The target was the putative HNH nuclease YajD, possibly a single domain of it.

Target sequence: MNFYKSTKWIHKREKILRRDKYECQECKRYGKTIEAKTVHHIHPLEIRPEMGLINKNLISLCNKCHEGMHNRQTSGLSEDGLRLLERVAPPTPE

Starting antibody Fv, with heavy chain (HC) and light chain (LC) each numbered sequentially: VH: EVQLVQSGAEVKKPGASVKVSCKASGYTSTDSDIHWVRQAPGQGLEWMGRIRKESGEANYAQKFQGRVTMTRDTSISTAYMELSRLRSDDTAVYYCARDYMNYWGQGTLVTVSS VL: QSVLTQPPSVSEAPRQRVTISCSGSSSNNENYKIHWYQQLPGKAPKLLIYYNKFRAAGVSDRFSGSKSGTSASLAISGLQSEDEADYYCAAWEHNNDISVFGGGTKLTVL

This is the structural model for those sequences.
């Protein structure tokens, strides 16, 4: 099943964009107002699919900041992506 | 949900080449990397390299540079690893793994014997 | 070139706690993150811990990871017989010149 085509994701994405006033939250940290174009998963969807719709795991970003969340040489998270990771503790399975 | 299905076991002679395939199913259209990792009998995991799914750019471990080629065909969600000039110490199970190596294929046994 | 060093084996009694170490060179280990994998006999590896300390989905809180300087550790509490496996640390944020996996540690629950 394609997560990004699901009705639940489409609705959640719009909710997060509205929460963030359609502004890139990383650009906002640096005093800039830039339109958000995507919603980024702080803990990667691939590793934590159960967090895919969790509001605190989602952040609105412009395309430049979204591309900047990954290290192009390693395909892992960049230092900026890792900084966001520390903001959200994954739920404990039990 | 996400499955990586690899091609079947192969028996090769020294000096030959082998090409192993890895087809992703249940997963579409995200920018994903495929890693290739091998494991000789009774030995540890050995990272061989990775290929970026969207760009097709590959990075190889220095040990395999010059002998390994990693490619992909995005139209069928399939990645390939080809290892050339095989020798007996290339006998191993070859795995593909996705992204953070959080999903793994079933492994492909390649036996190199004279 | 950097190598991730693990003890070849560790053992501990059921219900006890064990720690598996993973050491790299200071220059490499300070700049990248350690991930941990479990490989049960005859199976493909399974991700346990990503980015030093975060558990993957479905992984028991009996498993925890930490990193201080050049040394990373995987801790397993409440040891059970099904924890017998090989455990690998890995760093894949490197360029193509650096080994991705440590040598592996065989855990025995006696």
């Amino acid at each position: 099943m394609n997560f990004y085509k699901s009705t639940k994701w489409i609705h959640k994405r719009e909710k997060i964009l509205r929460r963030d006033k359609y502004e890139c939250q990383e650009c906002k940290r640096y005093g800039k107002t830039i339109e958000a174009k995507t919603v980024h998963h702080i803990h990667p969807l691939e590793i934590r699919p159960e967090m895919g719709l969790i509001n605190k795991n989602l952040i609105s970003l412009c395309n430049k900041c979204h591309e900047g969340m990954h290290n192009r040489q390693t395909s892992g998270l960049s230092e900026d992506g890792l900084r966001l990771l520390e903001r959200v503790a994954p739920p404990t399975p039990e | 949900e996400v499955q990586l299905v690899q091609s079947g076991a192969e028996v090769k002679k020294p000096g030959a080449s082998v090409k192993v395939s890895c087809k992703a199913s249940g997963y579409t259209s995200t920018d994903s990397d495929i890693h290739w990792v091998r494991q000789a009998p009774g030995q540890g995991l050995e990272w061989m390299g990775r290929i970026r799914k969207e760009s097709g750019e590959a990075n190889y471990a220095q040990k395999f540079q010059g002998r390994v080629t990693m490619t992909r065909d995005t139209s069928i969600s399939t990645a390939y690893m080809e290892l050339s000039r095989l020798r007996s110490d290339d006998t191993a199970v070859y795995y593909c793994a996705r992204d953070y190596m959080n999903y793994w294929g079933q492994g492909t046994l390649v036996t190199v014997s004279s | 070139q950097s190598v991730l060093t693990q003890p070849p084996s560790v053992s501990e009694a059921p219900r006890q706690r064990v720690t598996i170490s993973c050491s790299g060179s200071s220059s490499n280990n300070e700049n990248y993150k350690i991930h941990w994998y479990q490989q049960l006999p005859g199976k493909a590896p399974k991700l346990l811990i990503y980015y030093n300390k975060f558990r993957a989905a479905g992984v028991s809180d009996r498993f925890s990871g930490s990193k201080s300087g050049t040394s990373a550790s995987l801790a397993i509490s409440g040891l059970q017989s099904e924890d017998e496996a090989d455990y690998y640390c890995a760093a894949w944020e490197h360029n193509n010149d650096i080994s991705v996996f440590g040598g592996g540690t065989k855990l025995t629950v006696l």

All structures and binding outcomes described here were computed rather than measured.

The first candidate changed LC tyrosine 50 to phenylalanine, and predicted affinity fell far below that of the template, the best design so far. This framework tyrosine had hydrogen-bonded to target His43 and packed against Ile47 and Arg48. Phenylalanine kept the ring but gave no reliable pose, suggesting that the hydroxyl mattered.

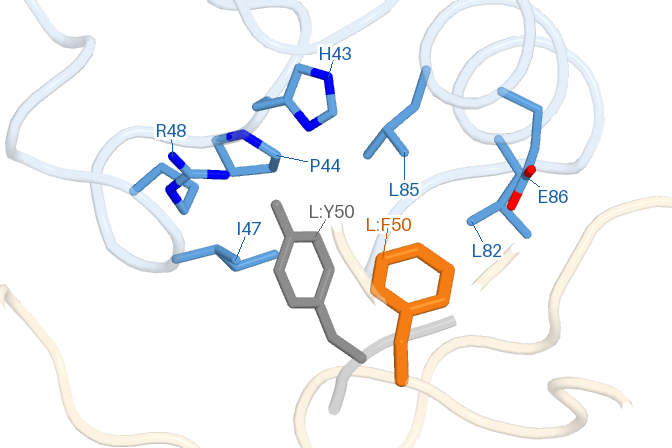
LC tyrosine 50 to phenylalanine near target His43, Ile47 and Arg48, with the old side chain gray, the new one orange and target residues blue. Here and below, any dashes link polar atoms that lie close in one sampled model; the discussion ignores those that don't recur across predictions.

Changing LC aspartate 97 to asparagine made the predicted interaction stronger. The aspartate, in CDR-L3, had no lasting target contact, whereas asparagine packed against target Gln73 and hydrogen-bonded to it, perhaps because an amide can donate as well as accept. Elsewhere, HC Asp99 gained packing with target Glu46, and LC Phe54 left target Pro90. This candidate became the template.

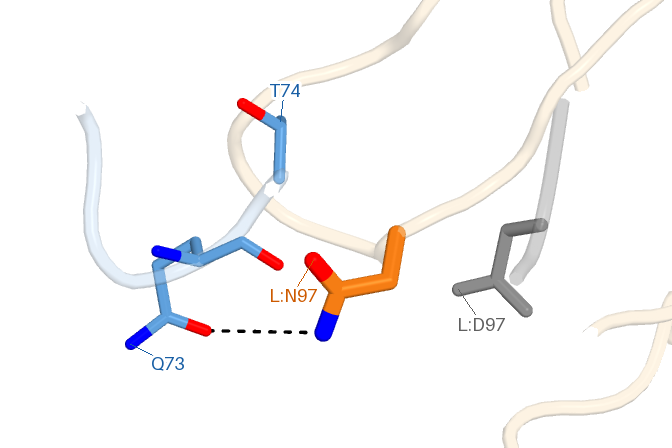
LC aspartate 97 to asparagine by target Gln73 and Thr74, with the old binder laid onto the new pose.

For LC phenylalanine 54 to glutamate, the computed change in binding was a large decrease. Glutamate still packed against target His43 and Leu85 from CDR-L2, but neighboring LC Lys53 lost its salt bridge to target Glu86. A negative charge probably suited neither the greasy leucine nor the nearby acid.

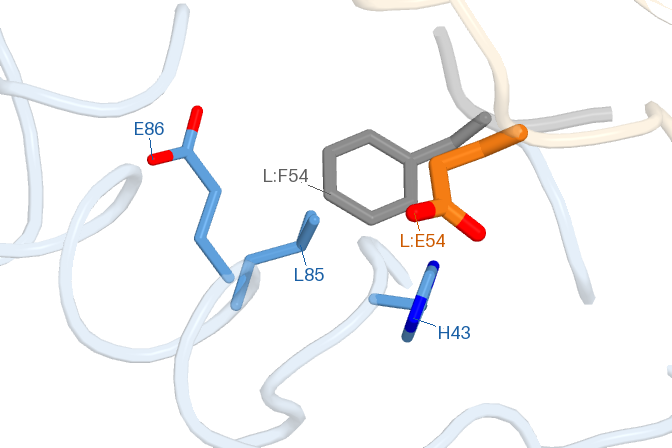
LC phenylalanine 54 to glutamate beside target His43, Leu85 and Glu86.

With LC tyrosine 50 changed to asparagine, the modelled hold on the target was far looser. No dependable pose emerged. Although polar, asparagine was presumably too short to reproduce the bond to target His43 or the ring's packing on Ile47 and Arg48.

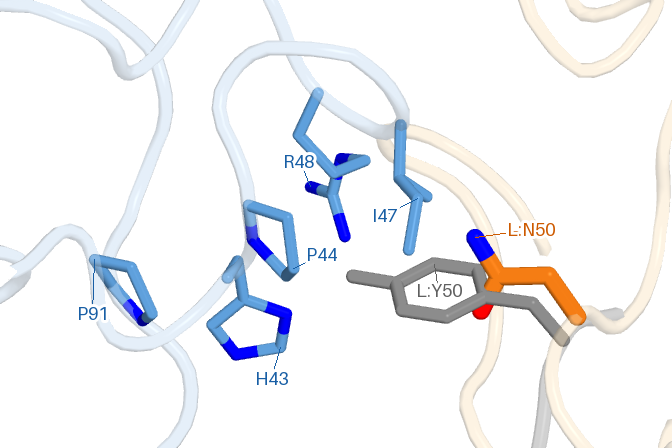
LC tyrosine 50 to asparagine near target His43, Ile47 and Arg48.

Predicted affinity stayed about level when HC threonine 28 was changed to valine. In CDR-H1, threonine had only grazed target Met1, and the similarly sized valine grazed Met1 and Asn2. The position appeared peripheral, and the template was retained.

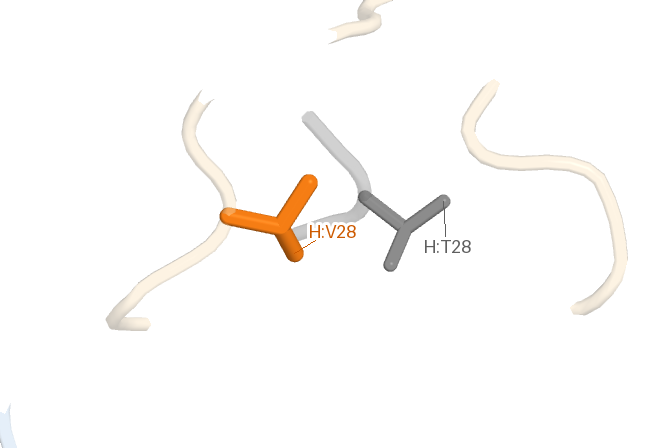
HC threonine 28 to valine, with the old binder laid onto the new pose and no target residue near enough to draw.

Two LC replacements together, glutamate 30 to arginine and histidine 94 to asparagine, strengthened the predicted interaction. Position 30, in CDR-L1, had no stable target contact before or after. Position 94, in CDR-L3, traded a hydrogen bond to target Asn71 for a glancing touch on Thr74. These contacts did not explain the gain, and neither replacement could be credited alone. Both entered the template.

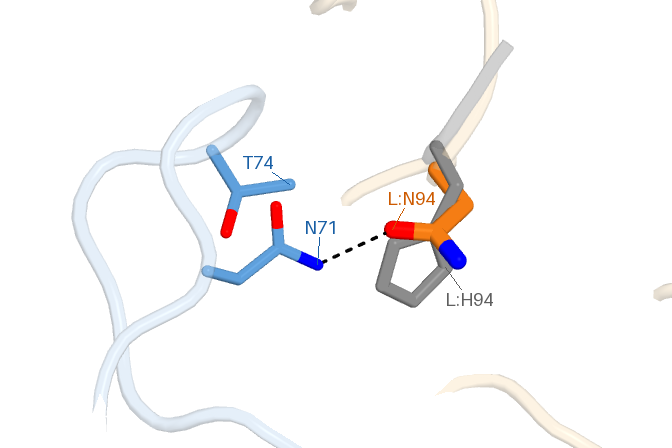
LC histidine 94 to asparagine near target Asn71 and Thr74.

Combining HC tyrosine 100 to serine with LC asparagine 94 to threonine produced a decrease in computed binding. The CDR-H3 tyrosine had lain against target Pro44, Glu46, Ile47 and Gly76, while little serine only brushed Ile47. LC position 94 skimmed target Thr74 either way. The lost ring packing was the likelier cause, though the pairing left this unproven.

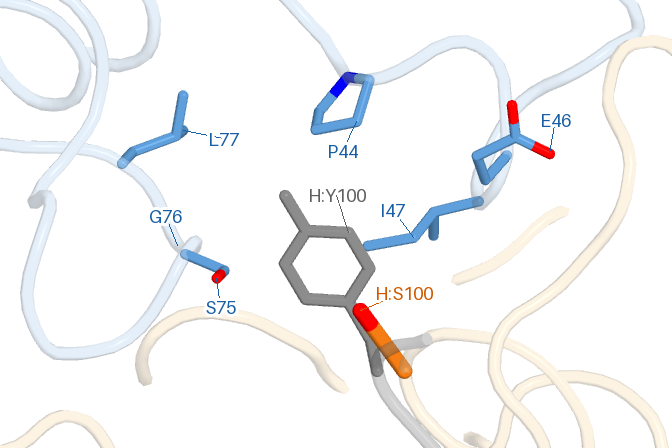
HC tyrosine 100 to serine near target Pro44, Glu46, Ile47 and Gly76.

LC tyrosine 50 to asparagine, now made in the updated template, left the predicted grip far looser. Once more, tyrosine's contacts with target His43, Ile47 and Arg48 gave way to an uncertain pose. The intervening replacements had not compensated.

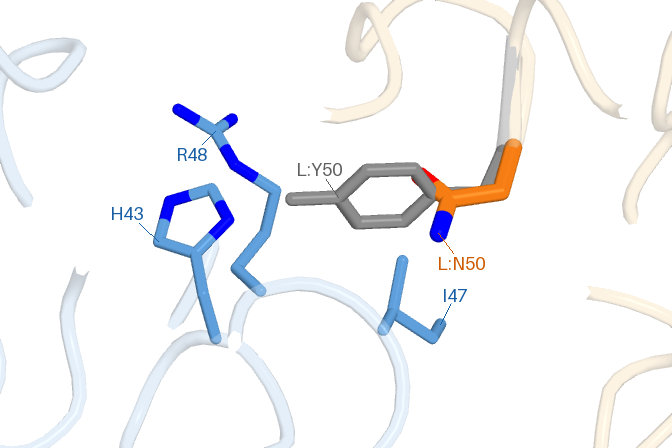
LC tyrosine 50 to asparagine by target His43, Ile47 and Arg48, with the variant laid onto the earlier design's pose.

The next candidate paired HC aspartate 33 to glutamate with LC tyrosine 50 to valine, and predicted affinity declined steeply. The CDR-H1 aspartate had hydrogen-bonded to target Ser75, and the tyrosine to target His43, but the variant had no trustworthy pose. Valine's lack of both ring and hydroxyl could have sufficed, so the effect of the longer acid remained unknown.

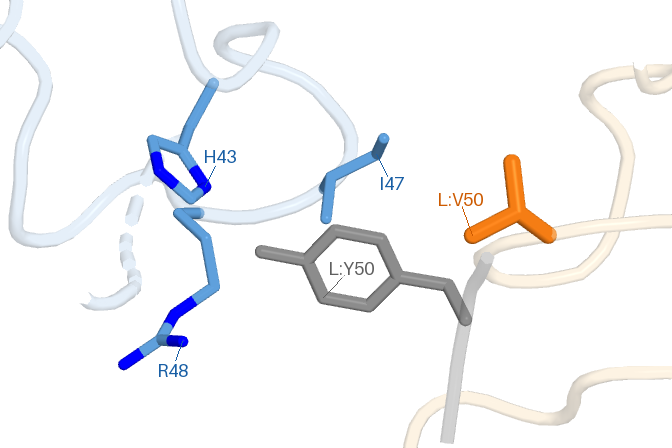
LC tyrosine 50 to valine near target His43, Ile47 and Arg48.

Changing HC tyrosine 100 to tryptophan weakened the modelled interaction. Tryptophan kept the packing on target Pro44, Ile47 and Gly76 but not on Glu46, which gained a hydrogen bond from HC Ser29. The larger ring apparently fitted this surface less well.

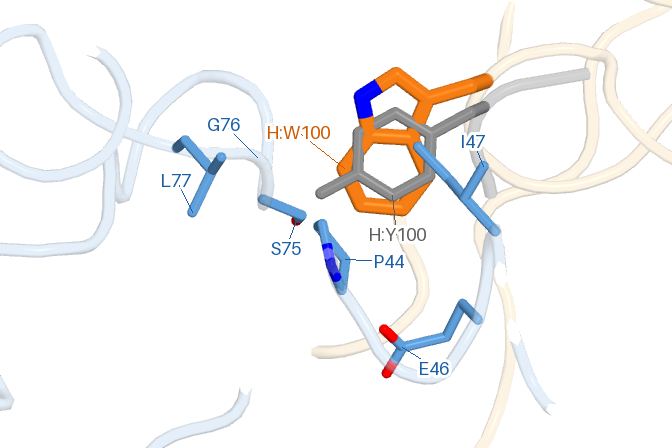
HC tyrosine 100 to tryptophan near target Pro44, Glu46, Ile47 and Gly76.

For HC tyrosine 27 to threonine together with LC tyrosine 50 to phenylalanine, computed binding dropped sharply. HC Tyr27, in CDR-H1, had no persistent target contact, whereas LC Tyr50 had held target His43, Ile47 and Arg48. No reliable pose formed. Phenylalanine alone had done the same earlier, so little could be learned about position 27.

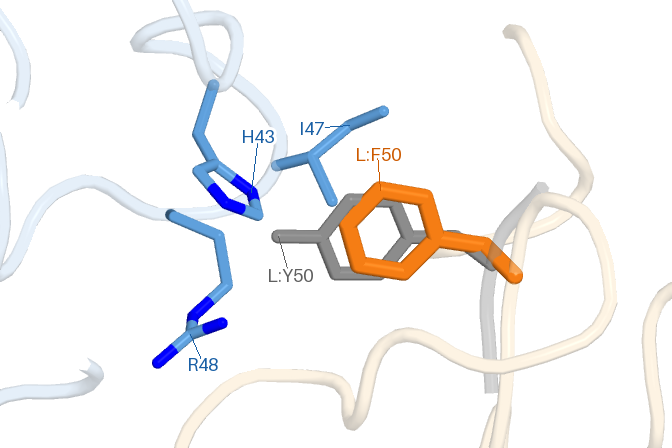
LC tyrosine 50 to phenylalanine beside target His43, Ile47 and Arg48.

With HC aspartate 99 changed to asparagine, the predicted hold was firmer. The CDR-H3 aspartate had pressed against target Glu46, acid against acid. Asparagine hydrogen-bonded to the backbone of target Ser75, while Glu46 gained a hydrogen bond from HC Ser32 and a salt bridge with HC Arg98. Removing the repulsion probably let these partners engage. The candidate became the template.

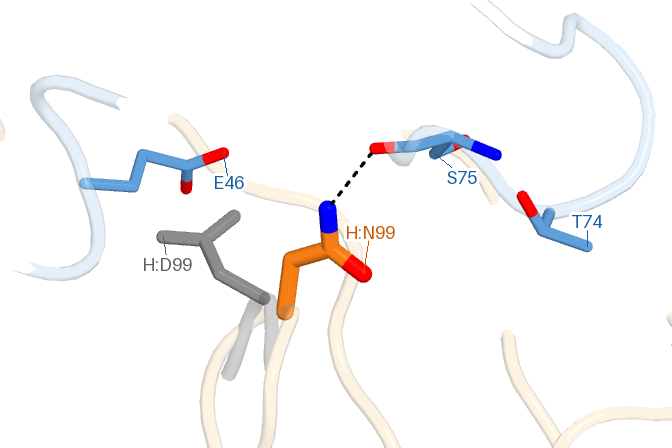
HC aspartate 99 to asparagine near target Glu46, Thr74 and Ser75.

Predicted affinity fell a long way when HC tyrosine 100 was changed to glutamate. Of the ring's packing partners, only target Ile47 remained. Nearby hydrogen bonds reshuffled: HC Ser32 lost target Glu46, and HC Asn99 switched from the target Ser75 backbone to Glu46. As with serine and tryptophan, the fit seemed poorer, and a new negative charge near Glu46 probably added to the cost.

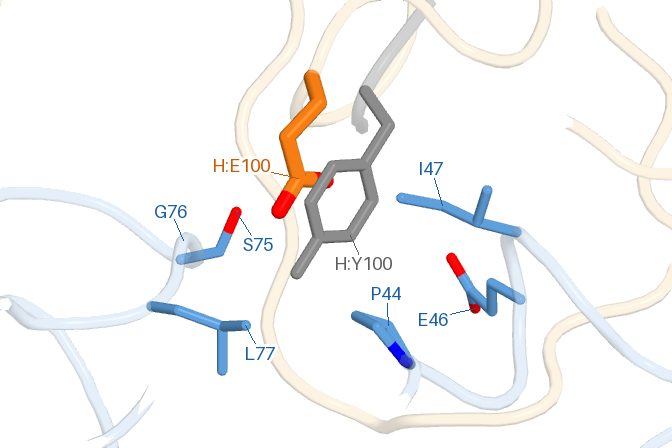
HC tyrosine 100 to glutamate near target Pro44, Glu46, Ile47 and Gly76.

Changing LC tyrosine 51 to arginine made the computed interaction much weaker. This CDR-L2 tyrosine had hydrogen-bonded to the backbone of target Leu77 and packed on Leu77 and Leu82, whereas arginine packed only on Leu85. The pose shifted, and HC Asp33 and Asn99 lost their bonds to target Ser75, while LC Lys33 lost its salt bridge to target Glu79. A flexible, charged side chain seemed a poor match for the leucines.

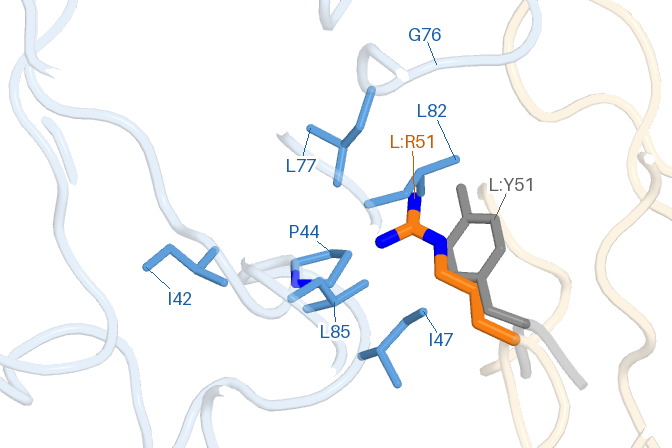
LC tyrosine 51 to arginine near target Leu77, Leu82 and Leu85.

For LC alanine 56 to histidine, the predicted change in binding was an increase. Alanine, in CDR-L2, had made no steady contact. Histidine packed on target Ile47 and hydrogen-bonded to its backbone, so its longer reach and polar ring probably both helped. LC Trp92 also exchanged target Thr74 for Ile47, and LC Phe54 gained packing on target Glu86. The replacement was kept.

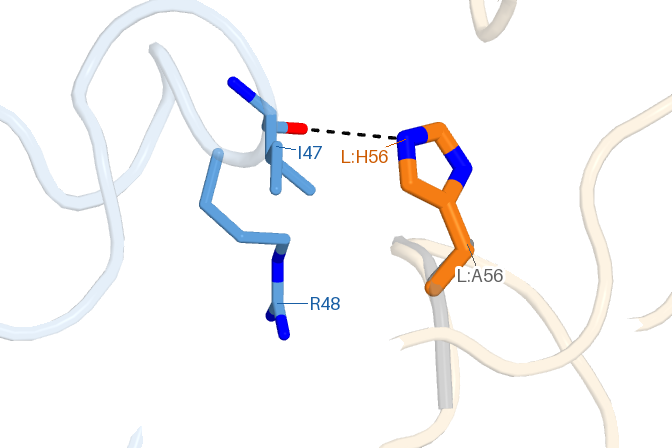
LC alanine 56 to histidine beside target Ile47 and Arg48.

That candidate was the best overall, with a confidently modelled interface and far better predicted binding than the start. It carried HC Asn99 and LC Arg30, His56, Asn94 and Asn97.

Its sequence was: VH: EVQLVQSGAEVKKPGASVKVSCKASGYTSTDSDIHWVRQAPGQGLEWMGRIRKESGEANYAQKFQGRVTMTRDTSISTAYMELSRLRSDDTAVYYCARNYMNYWGQGTLVTVSS VL: QSVLTQPPSVSEAPRQRVTISCSGSSSNNRNYKIHWYQQLPGKAPKLLIYYNKFRHAGVSDRFSGSKSGTSASLAISGLQSEDEADYYCAAWENNNNISVFGGGTKLTVL

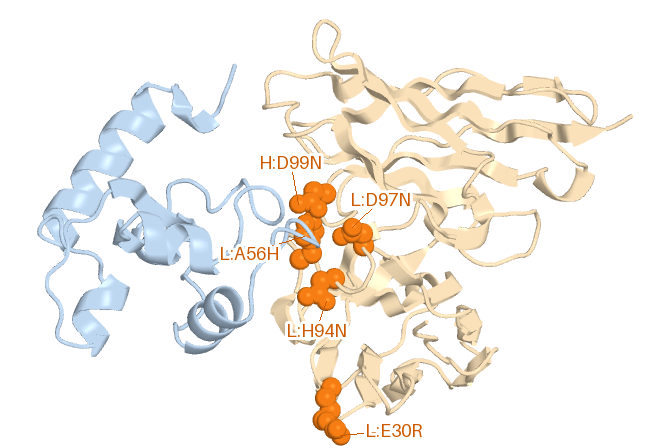
The final complex, with the target pale blue, the binder pale orange and side chains that differ from the start as orange spheres.

The predictions favored three tyrosines at the heart of the interface: LC Tyr50 against target His43, Ile47 and Arg48, LC Tyr51 against the target leucines around Leu77, and HC Tyr100 over target Pro44 to Gly76, touching Glu46 and Ile47 as well. Each supplied ring packing and, in the best design, hydrogen bonding. LC Phe54 was preferred to an acid against target His43 and Leu85.

Around this core, the predictions favored neutral amides at HC 99 and LC 97, facing target Glu46, Ser75 and Gln73, and histidine at LC 56 against target Ile47. They argued against negative charge near target Glu46 or Glu86, arginine among the leucines, a smaller or bulkier residue at HC 100, and any loss of the ring or hydroxyl at LC 50.